Scientist: The target is interleukin-1 from monotremes, possibly a single domain of it: MSAQVQKSPLDTDSQGHKQYAESAPNGTLCDTANKYWMLVDKTVVAVPKSSNTNPDIFTLMPNRDPTAVEKGKPVYIGIQNKDLCLCCEDSGGQPVLQVKDKKIMDLYHNGDKSNCFRFYQNKSGSDTHSFESVAHPGWFICTSPHTEEPVSLTDKRGETHFTDFCFELK

The starting nanobody, numbered sequentially like the target, is: EVQLVESGGGLVQPGGSLRLSCAASGGSSITGLMGWFRQAPGKEREFVAAIDTRSGYTAYADSVKGRFTISADNSKNTAYLQMNSLKPEDTAVYYCAKVWLPNRKDWGQGTLVTVSS

Predicted structure:
């Protein structure tokens, strides 16, 4: 299912206040092997769903002034009801996925000059999407076939790791 | 660094079968994510199959699904690639790898598979 419950970019609320935050889509994210994203100690990991496992809810917040690009719609990815967002940072010459203390509404109102919090969301299958780093083109959010591994980044799609995710609205 | 040795390559006719082995040595282990890749002459190395030896999860490239089977024997510290219904397009040097991260692999030295009449 598409998570395109989006505030209009043409909505000109000059205060940028939270009258649009509650319409931002919230849902679970899972890979094509049915592993769900879950926050554990400031790290997002992918785990199989079980009766004792409650996946975390993520917010896919559209950017207010997205560059209209052929690469897709940029979004910020936050963890619902927490001041935490996913960020792509360069570490030792390679991008790494990090969870940062950051209010998603601050990103929504003020933007992100570094682009490290921005991901292109594109349809990758009938019910799946990919998330490509805006700051590091060619690098996609991915999960390992091994359970309980951190959600990470790769420039090698279609190999050992999954880059297609189902977003289920909640 | 993981030390991996591939074996089992050779010359086979179209429609034939081969079984490749990937033995870990020198204190190394196949525990975790293991993969097979191949490189045909003049082409880039491409993914063939992967196994998570802890869970038994497997994945295959579309070009080999239904024909190739990856497996592992943890007691022998060895991963295998059973290749059936071989085609000339399967001709390549086959490499096994320990996959630590998508972009960090420890490679074996490769074994040549030639499918030709």
């Amino acid at each position: 299912m598409s998570a395109q419950v989006q505030k209009s970019p043409l909505d000109t609320d000059s205060q940028g206040h939270k009258q649009y935050a509650e319409s931002a889509p919230n849902g679970t994210l899972c890979d094509t092997a049915n592993k769900y994203w879950m926050l554990v100690d400031k790290t997002v990991v992918a785990v199989p769903k079980s009766s004792n496992t409650n996946p975390d809810i993520f917010t896919l917040m559209p950017n207010r002034d997205p560059t209209a690009v052929e690469k897709g719609k940029p979004v910020y990815i936050g963890i619902q009801n927490k001041d935490l967002c996913l960020c792509c940072e360069d570490s030792g010459g390679q991008p790494v996925l990090q969870v940062k203390d950051k209010k998603i509404m601050d990103l929504y109102h003020n933007g992100d000059k570094s682009n490290c919090f921005r991901f292109y969301q594109n349809k990758s299958g009938s019910d799946t999407h990919s998330f490509e780093s805006v700051a590091h083109p060619g690098w996609f959010i991915c999960t390992s076939p091994h359970t309980e591994e951190p959600v990470s980044l790769t420039d090698k799609r279609g190999e050992t790791h999954f880059t297609d995710f189902c977003f289920e609205l909640k | 660094e993981v030390q991996l040795v591939e074996s089992g390559g050779g010359l086979v006719q179209p429609g034939g079968s081969l079984r490749l082995s990937c033995a870990a040595s020198g204190g190394s282990s196949i525990t975790g994510l293991m993969g097979w890749f191949r490189q045909a002459p003049g082409k880039e190395r491409e993914f063939v199959a992967a196994i998570d030896t802890r869970s038994g999860y497997t994945a295959y490239a579309d070009s080999v699904k239904g024909r190739f089977t990856i497996s592992a024997d943890n007691s022998k510290n060895t991963a295998y690639l059973q290749m059936n219904s071989l085609k000339p397009e399967d001709t390549a040097v086959y490499y096994c790898a320990k996959v630590w991260l998508p972009n960090r692999k420890d490679w074996g030295q490769g074994t040549l598979v030639t499918v030709s009449s």

Colleague: Every structure and every change in binding here is a model's prediction for that variant, not a measurement.

Scientist: The first round changes the binder's valine 99 to arginine, in CDR3. What happens?

Colleague: Computed binding goes down. Neither the starting design nor this variant has a reliable placement on the target, so contacts can't explain the drop.

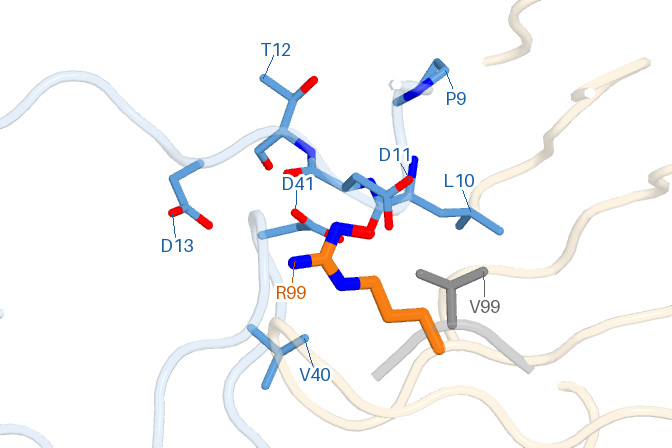
Valine 99 to arginine near target Asp11, Asp13 and Asp41, with the old binder overlaid on the new pose, the old side chain gray, the new one orange and target residues blue. In every panel, a dashed line is a polar contact in that particular model; the discussion ignores those that don't recur across predictions.

Scientist: And proline 102 to tryptophan, in the same loop?

Colleague: Predicted affinity decreases relative to the start. A rigid little ring gives way to a large aromatic one, but the binder still finds no definite site.

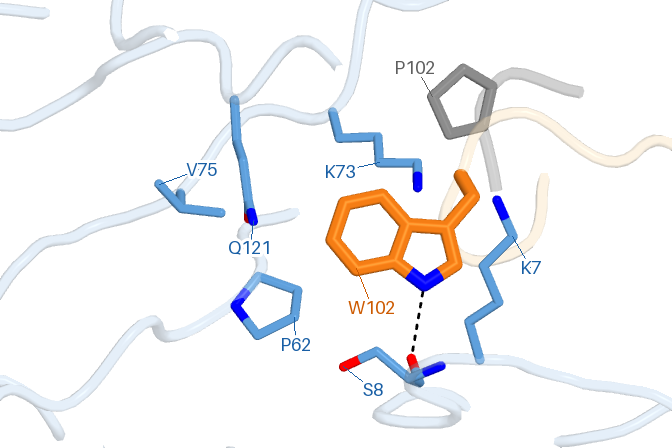
Proline 102 to tryptophan near target Pro62, Lys73 and Val75, with the old binder overlaid on the new pose.

Scientist: What about proline 102 to glycine?

Colleague: That is a predicted loss against the start. Glycine frees the backbone that proline restrains, though with the pose uncertain I can't say whether that matters.

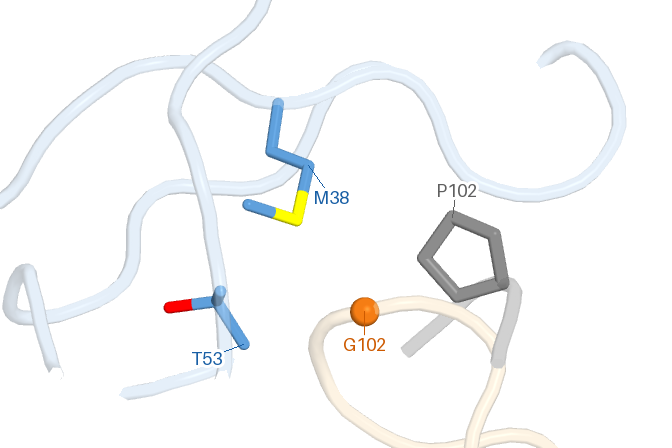
Proline 102 to glycine near target Met38 and Thr53, with the old binder overlaid on the new pose.

Scientist: Next come leucine 33 to methionine in CDR1 and valine 99 to alanine, together.

Colleague: The modelled interaction gets weaker. There is no trustworthy interface to inspect, and the two effects can't be separated. The starting design remains the running best.

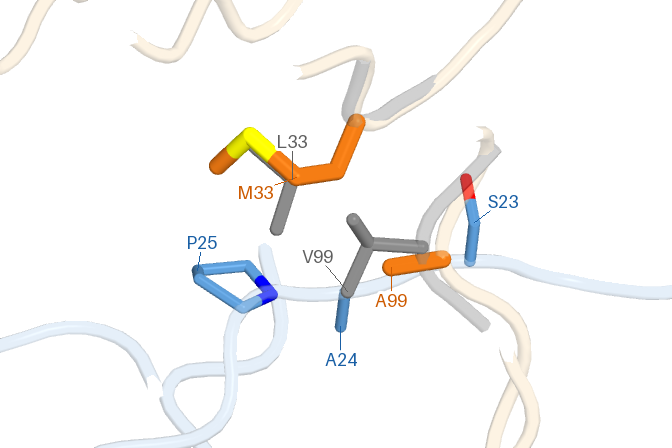
Leucine 33 to methionine and valine 99 to alanine near target Ser23, Ala24 and Pro25, with the old binder overlaid on the new pose.

Scientist: How does lysine 105 to arginine, in CDR3, fare?

Colleague: Computed binding goes up, and this becomes the running best. The binder now settles into a definite pose, with Arg105 forming a salt bridge to Glu159 in a target loop. Lysine is positive too, so the difference may lie in arginine's reach and its flat guanidinium group, which pairs well with a carboxylate.

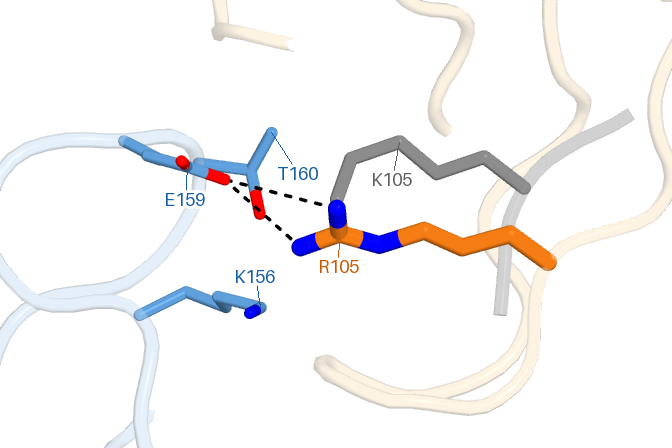
Lysine 105 to arginine, with target Lys156, Glu159 and Thr160.

Scientist: Building on that, what does aspartate 52 to threonine do in CDR2?

Colleague: It brings a large predicted loss. The binder's Asp52 hydrogen-bonds to the target's His146, and with threonine the whole pose becomes uncertain. A neutral, branched side chain probably can't reproduce the carboxylate's hold on the histidine.

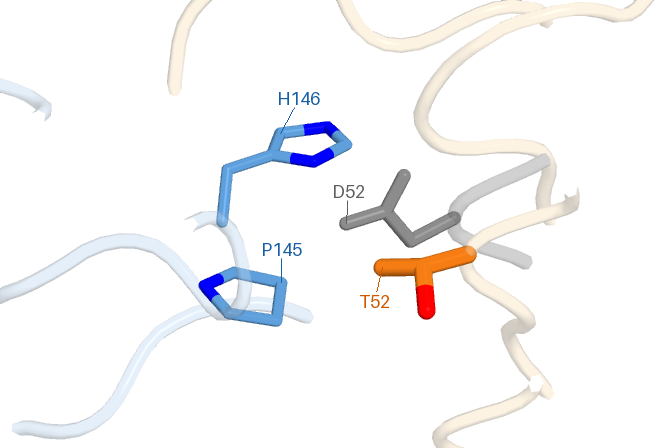
Aspartate 52 to threonine, with target Pro145 and His146.

Scientist: Back in CDR3, what about asparagine 103 to lysine?

Colleague: Predicted affinity decreases sharply. In the running best, Asn103 rests against the target's Trp139 and hydrogen-bonds to Thr154 and Asp155. With lysine, no dependable pose remains. A long, charged chain may fit poorly where a compact, neutral one sits.

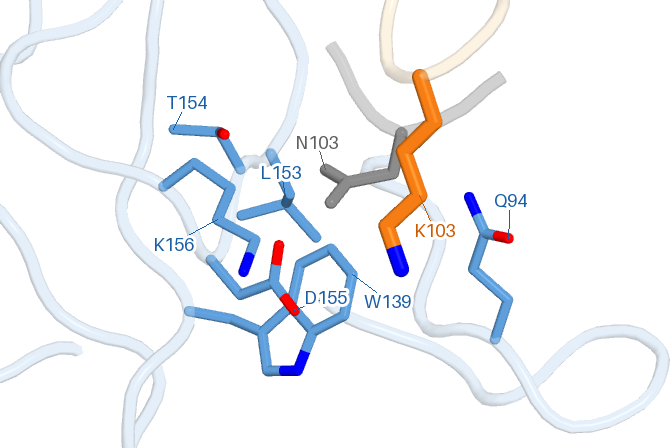
Asparagine 103 to lysine, with target Gln94, Trp139, Thr154 and Asp155.

Scientist: Suppose we pair tryptophan 100 to tyrosine with asparagine 103 to valine.

Colleague: That variant is expected to be a much weaker binder, and its placement is unreliable. The binder's Trp100 has no consistent contact with the target, though it might support CDR3's shape. Valine can't make Asn103's side-chain hydrogen bonds. This round doesn't tell us which substitution is responsible.

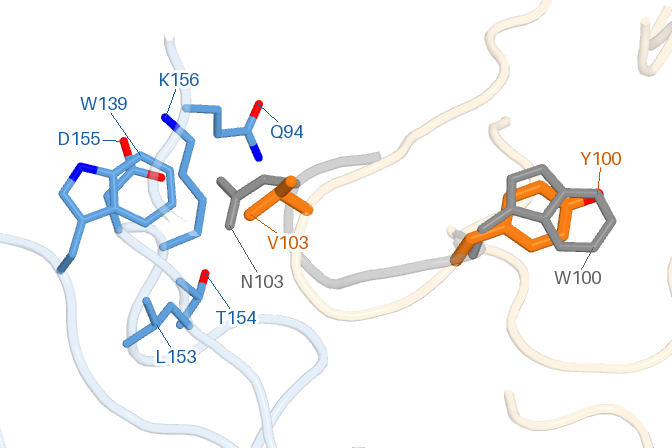
Tryptophan 100 to tyrosine and asparagine 103 to valine, overlaid on the earlier pose, with target Trp139, Thr154 and Asp155.

Scientist: And asparagine 103 to tyrosine, alone?

Colleague: Computed binding goes down steeply. An aromatic ring might seem a good partner for the target's Trp139, but the model no longer places the binder with confidence. Taken with lysine, this suggests limited room at position 103.

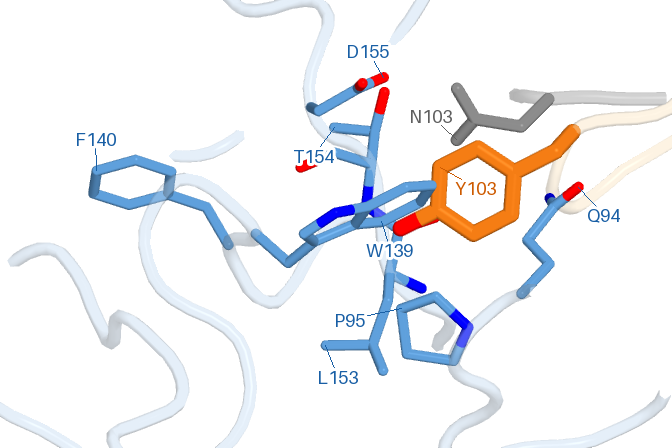
Asparagine 103 to tyrosine, overlaid on the earlier pose, with target Gln94, Trp139, Phe140 and Thr154.

Scientist: What comes of alanine 50 to serine with tyrosine 57 to tryptophan, both in CDR2?

Colleague: The modelled interaction gets far weaker. In the running best, Ala50 touches the target's Thr160, while Tyr57 lies against Pro145 and Phe162. The variant has no settled pose. Serine adds polarity and tryptophan adds bulk, and either could disturb that packing.

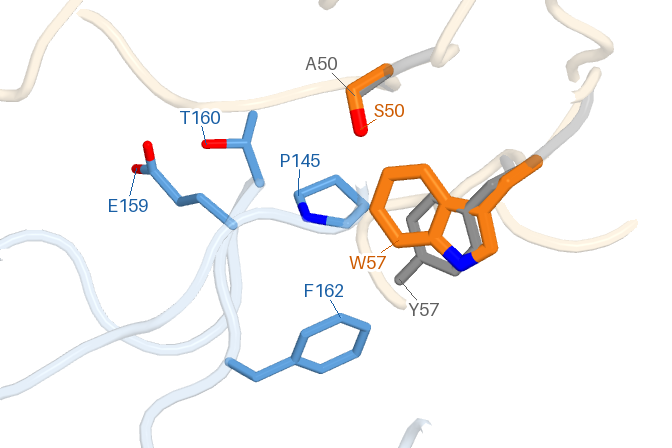
Alanine 50 to serine and tyrosine 57 to tryptophan, overlaid on the earlier pose, with target Pro145, Thr160 and Phe162.

Scientist: Then take aspartate 52 to isoleucine with tyrosine 57 to glutamate.

Colleague: The result is a large predicted loss, with no convincing pose. Isoleucine can't hydrogen-bond to the target's His146 through its side chain, and glutamate offers a charge where Pro145 and Phe162 had an aromatic partner. Both are plausible causes. The Arg105 design stays the running best.

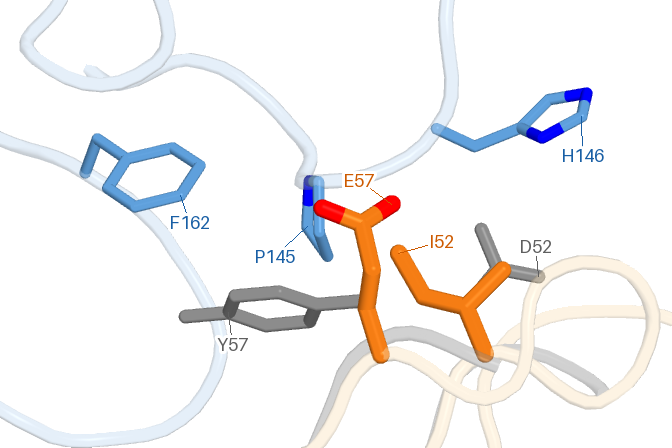
Aspartate 52 to isoleucine and tyrosine 57 to glutamate, overlaid on the earlier pose, with target Pro145, His146 and Phe162.

Scientist: How about leucine 33 to methionine with leucine 101 to glycine, in CDR1 and CDR3?

Colleague: Predicted affinity increases greatly, making this the running best. Leu33 packs against the target's Pro145, and Met33 keeps that contact while reaching Thr160. Leu101 only grazes the target's His161, and Gly101 brushes both Thr160 and His161. Elsewhere, the binder's Asn103 gains packing against Thr154 and a hydrogen bond to the backbone of Leu153, while Ala50 loses touch with Thr160.

Scientist: Which substitution accounts for that?

Colleague: Neither is isolated. Flexible methionine may fit the surface better, and glycine may let CDR3 settle closer. Methionine's earlier appearance, with another partner and no stable pose, doesn't decide it.

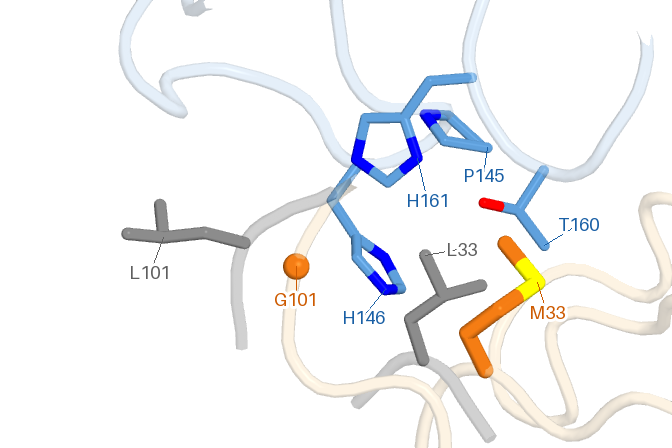
Leucine 33 to methionine and leucine 101 to glycine, with target Pro145, His146, Thr160 and His161.

Scientist: On this background, what does asparagine 103 to valine do alone?

Colleague: It gives a predicted gain and is carried forward. Asparagine's hydrogen bonds to the target's Leu153 and Thr154 disappear, as does its packing on Thr154. Valine keeps the contact with Trp139 and adds Gln94, while the binder's Tyr57 gains a hydrogen bond to the backbone of Thr160.

So those asparagine bonds look dispensable here, and a compact side chain beside Trp139 may matter more, which fits the lysine and tyrosine results. The earlier loss with valine could reflect the accompanying Tyr100, or the different residues at 33 and 101.

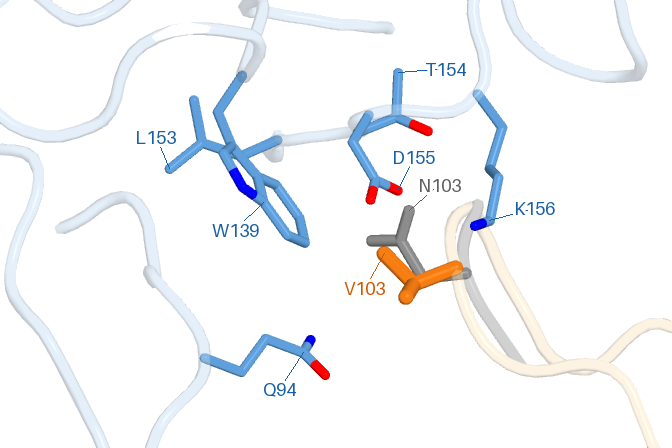
Asparagine 103 to valine, with target Gln94, Trp139, Leu153 and Thr154.

Scientist: What happens with arginine 105 to tyrosine?

Colleague: Computed binding goes down a long way. Uncharged tyrosine can't form the salt bridge to the target's Glu159, and the pose becomes uncertain. Since lysine also does worse here, the preference seems to be for arginine's shape as well as its charge.

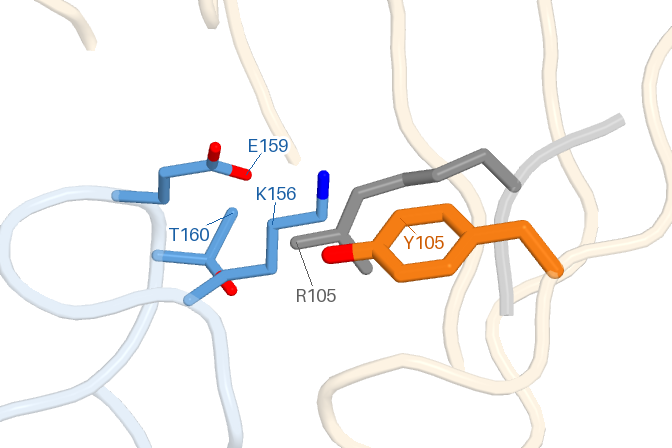
Arginine 105 to tyrosine, with target Lys156, Glu159 and Thr160.

Scientist: And glycine 101 to aspartate?

Colleague: This is expected to be a far weaker binder than the running best, although it keeps a pose. Asp101 still skims the target's His161 but no longer Thr160, and the binder's Tyr57 loses its hydrogen bond to the Thr160 backbone. Those modest changes don't fully explain so large a drop. The loop may need glycine's flexibility, or the added charge may be unwelcome.

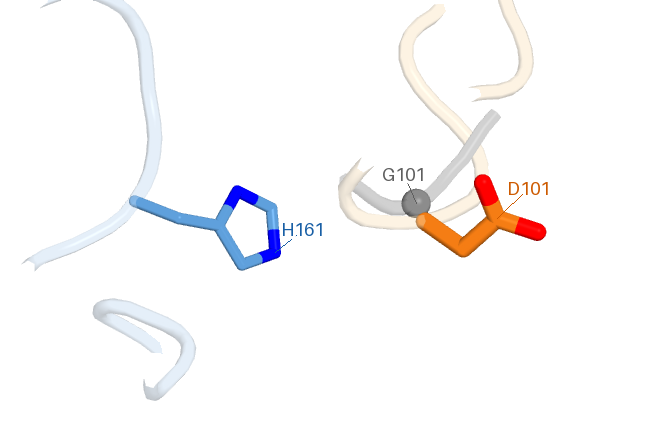
Glycine 101 to aspartate, with target His161.

Scientist: What about proline 102 to glutamine?

Colleague: The modelled interaction gets much weaker. Pro102 nestles against the target's Cys142 and His161, and its backbone hydrogen-bonds to Thr154. With glutamine, the binder has no reliable placement. Proline probably supplies both a snug nonpolar ring and a fixed turn that aims the backbone. Tryptophan and glycine also fare worse there, though on the starting design.

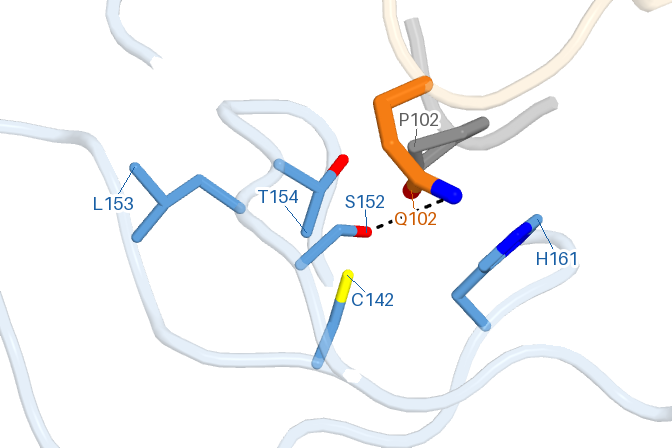
Proline 102 to glutamine, with target Cys142, Thr154 and His161.

Scientist: Which design comes out best overall?

Colleague: The one combining lysine 105 to arginine, leucine 33 to methionine, leucine 101 to glycine and asparagine 103 to valine. Its predicted binding is far stronger than the start's, though the modelled interface is only moderately confident.

Its sequence is: EVQLVESGGGLVQPGGSLRLSCAASGGSSITGMMGWFRQAPGKEREFVAAIDTRSGYTAYADSVKGRFTISADNSKNTAYLQMNSLKPEDTAVYYCAKVWGPVRRDWGQGTLVTVSS

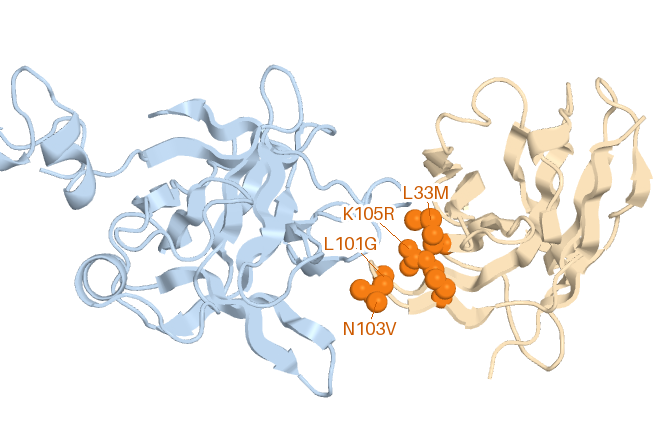
The whole final complex, with the target pale blue, the binder pale orange and the side chains that differ from the start as orange spheres.

Scientist: So what does this target want from a binder?

Colleague: The predictions favor arginine at binder position 105 to pair with the target's Glu159, and aspartate at 52 to hydrogen-bond with His146. In CDR3 they favor proline at 102 against Cys142 and His161, and compact, nonpolar valine at 103 against Gln94 and Trp139. Glycine at 101 is favored together with methionine at 33, which packs against the target's Thr160.

The binder's Tyr57 lays an aromatic ring against the target's Pro145 and Phe162 and bonds to the Thr160 backbone, though it is only ever changed alongside another residue. Framework Phe47 packs against the target's Glu159 and is untested.

The predictions argue against long or bulky side chains at binder position 103, aspartate at 101, and giving up Asp52, Pro102 or Arg105. They also suggest caution with Trp100, which may support the loop without steadily touching the target.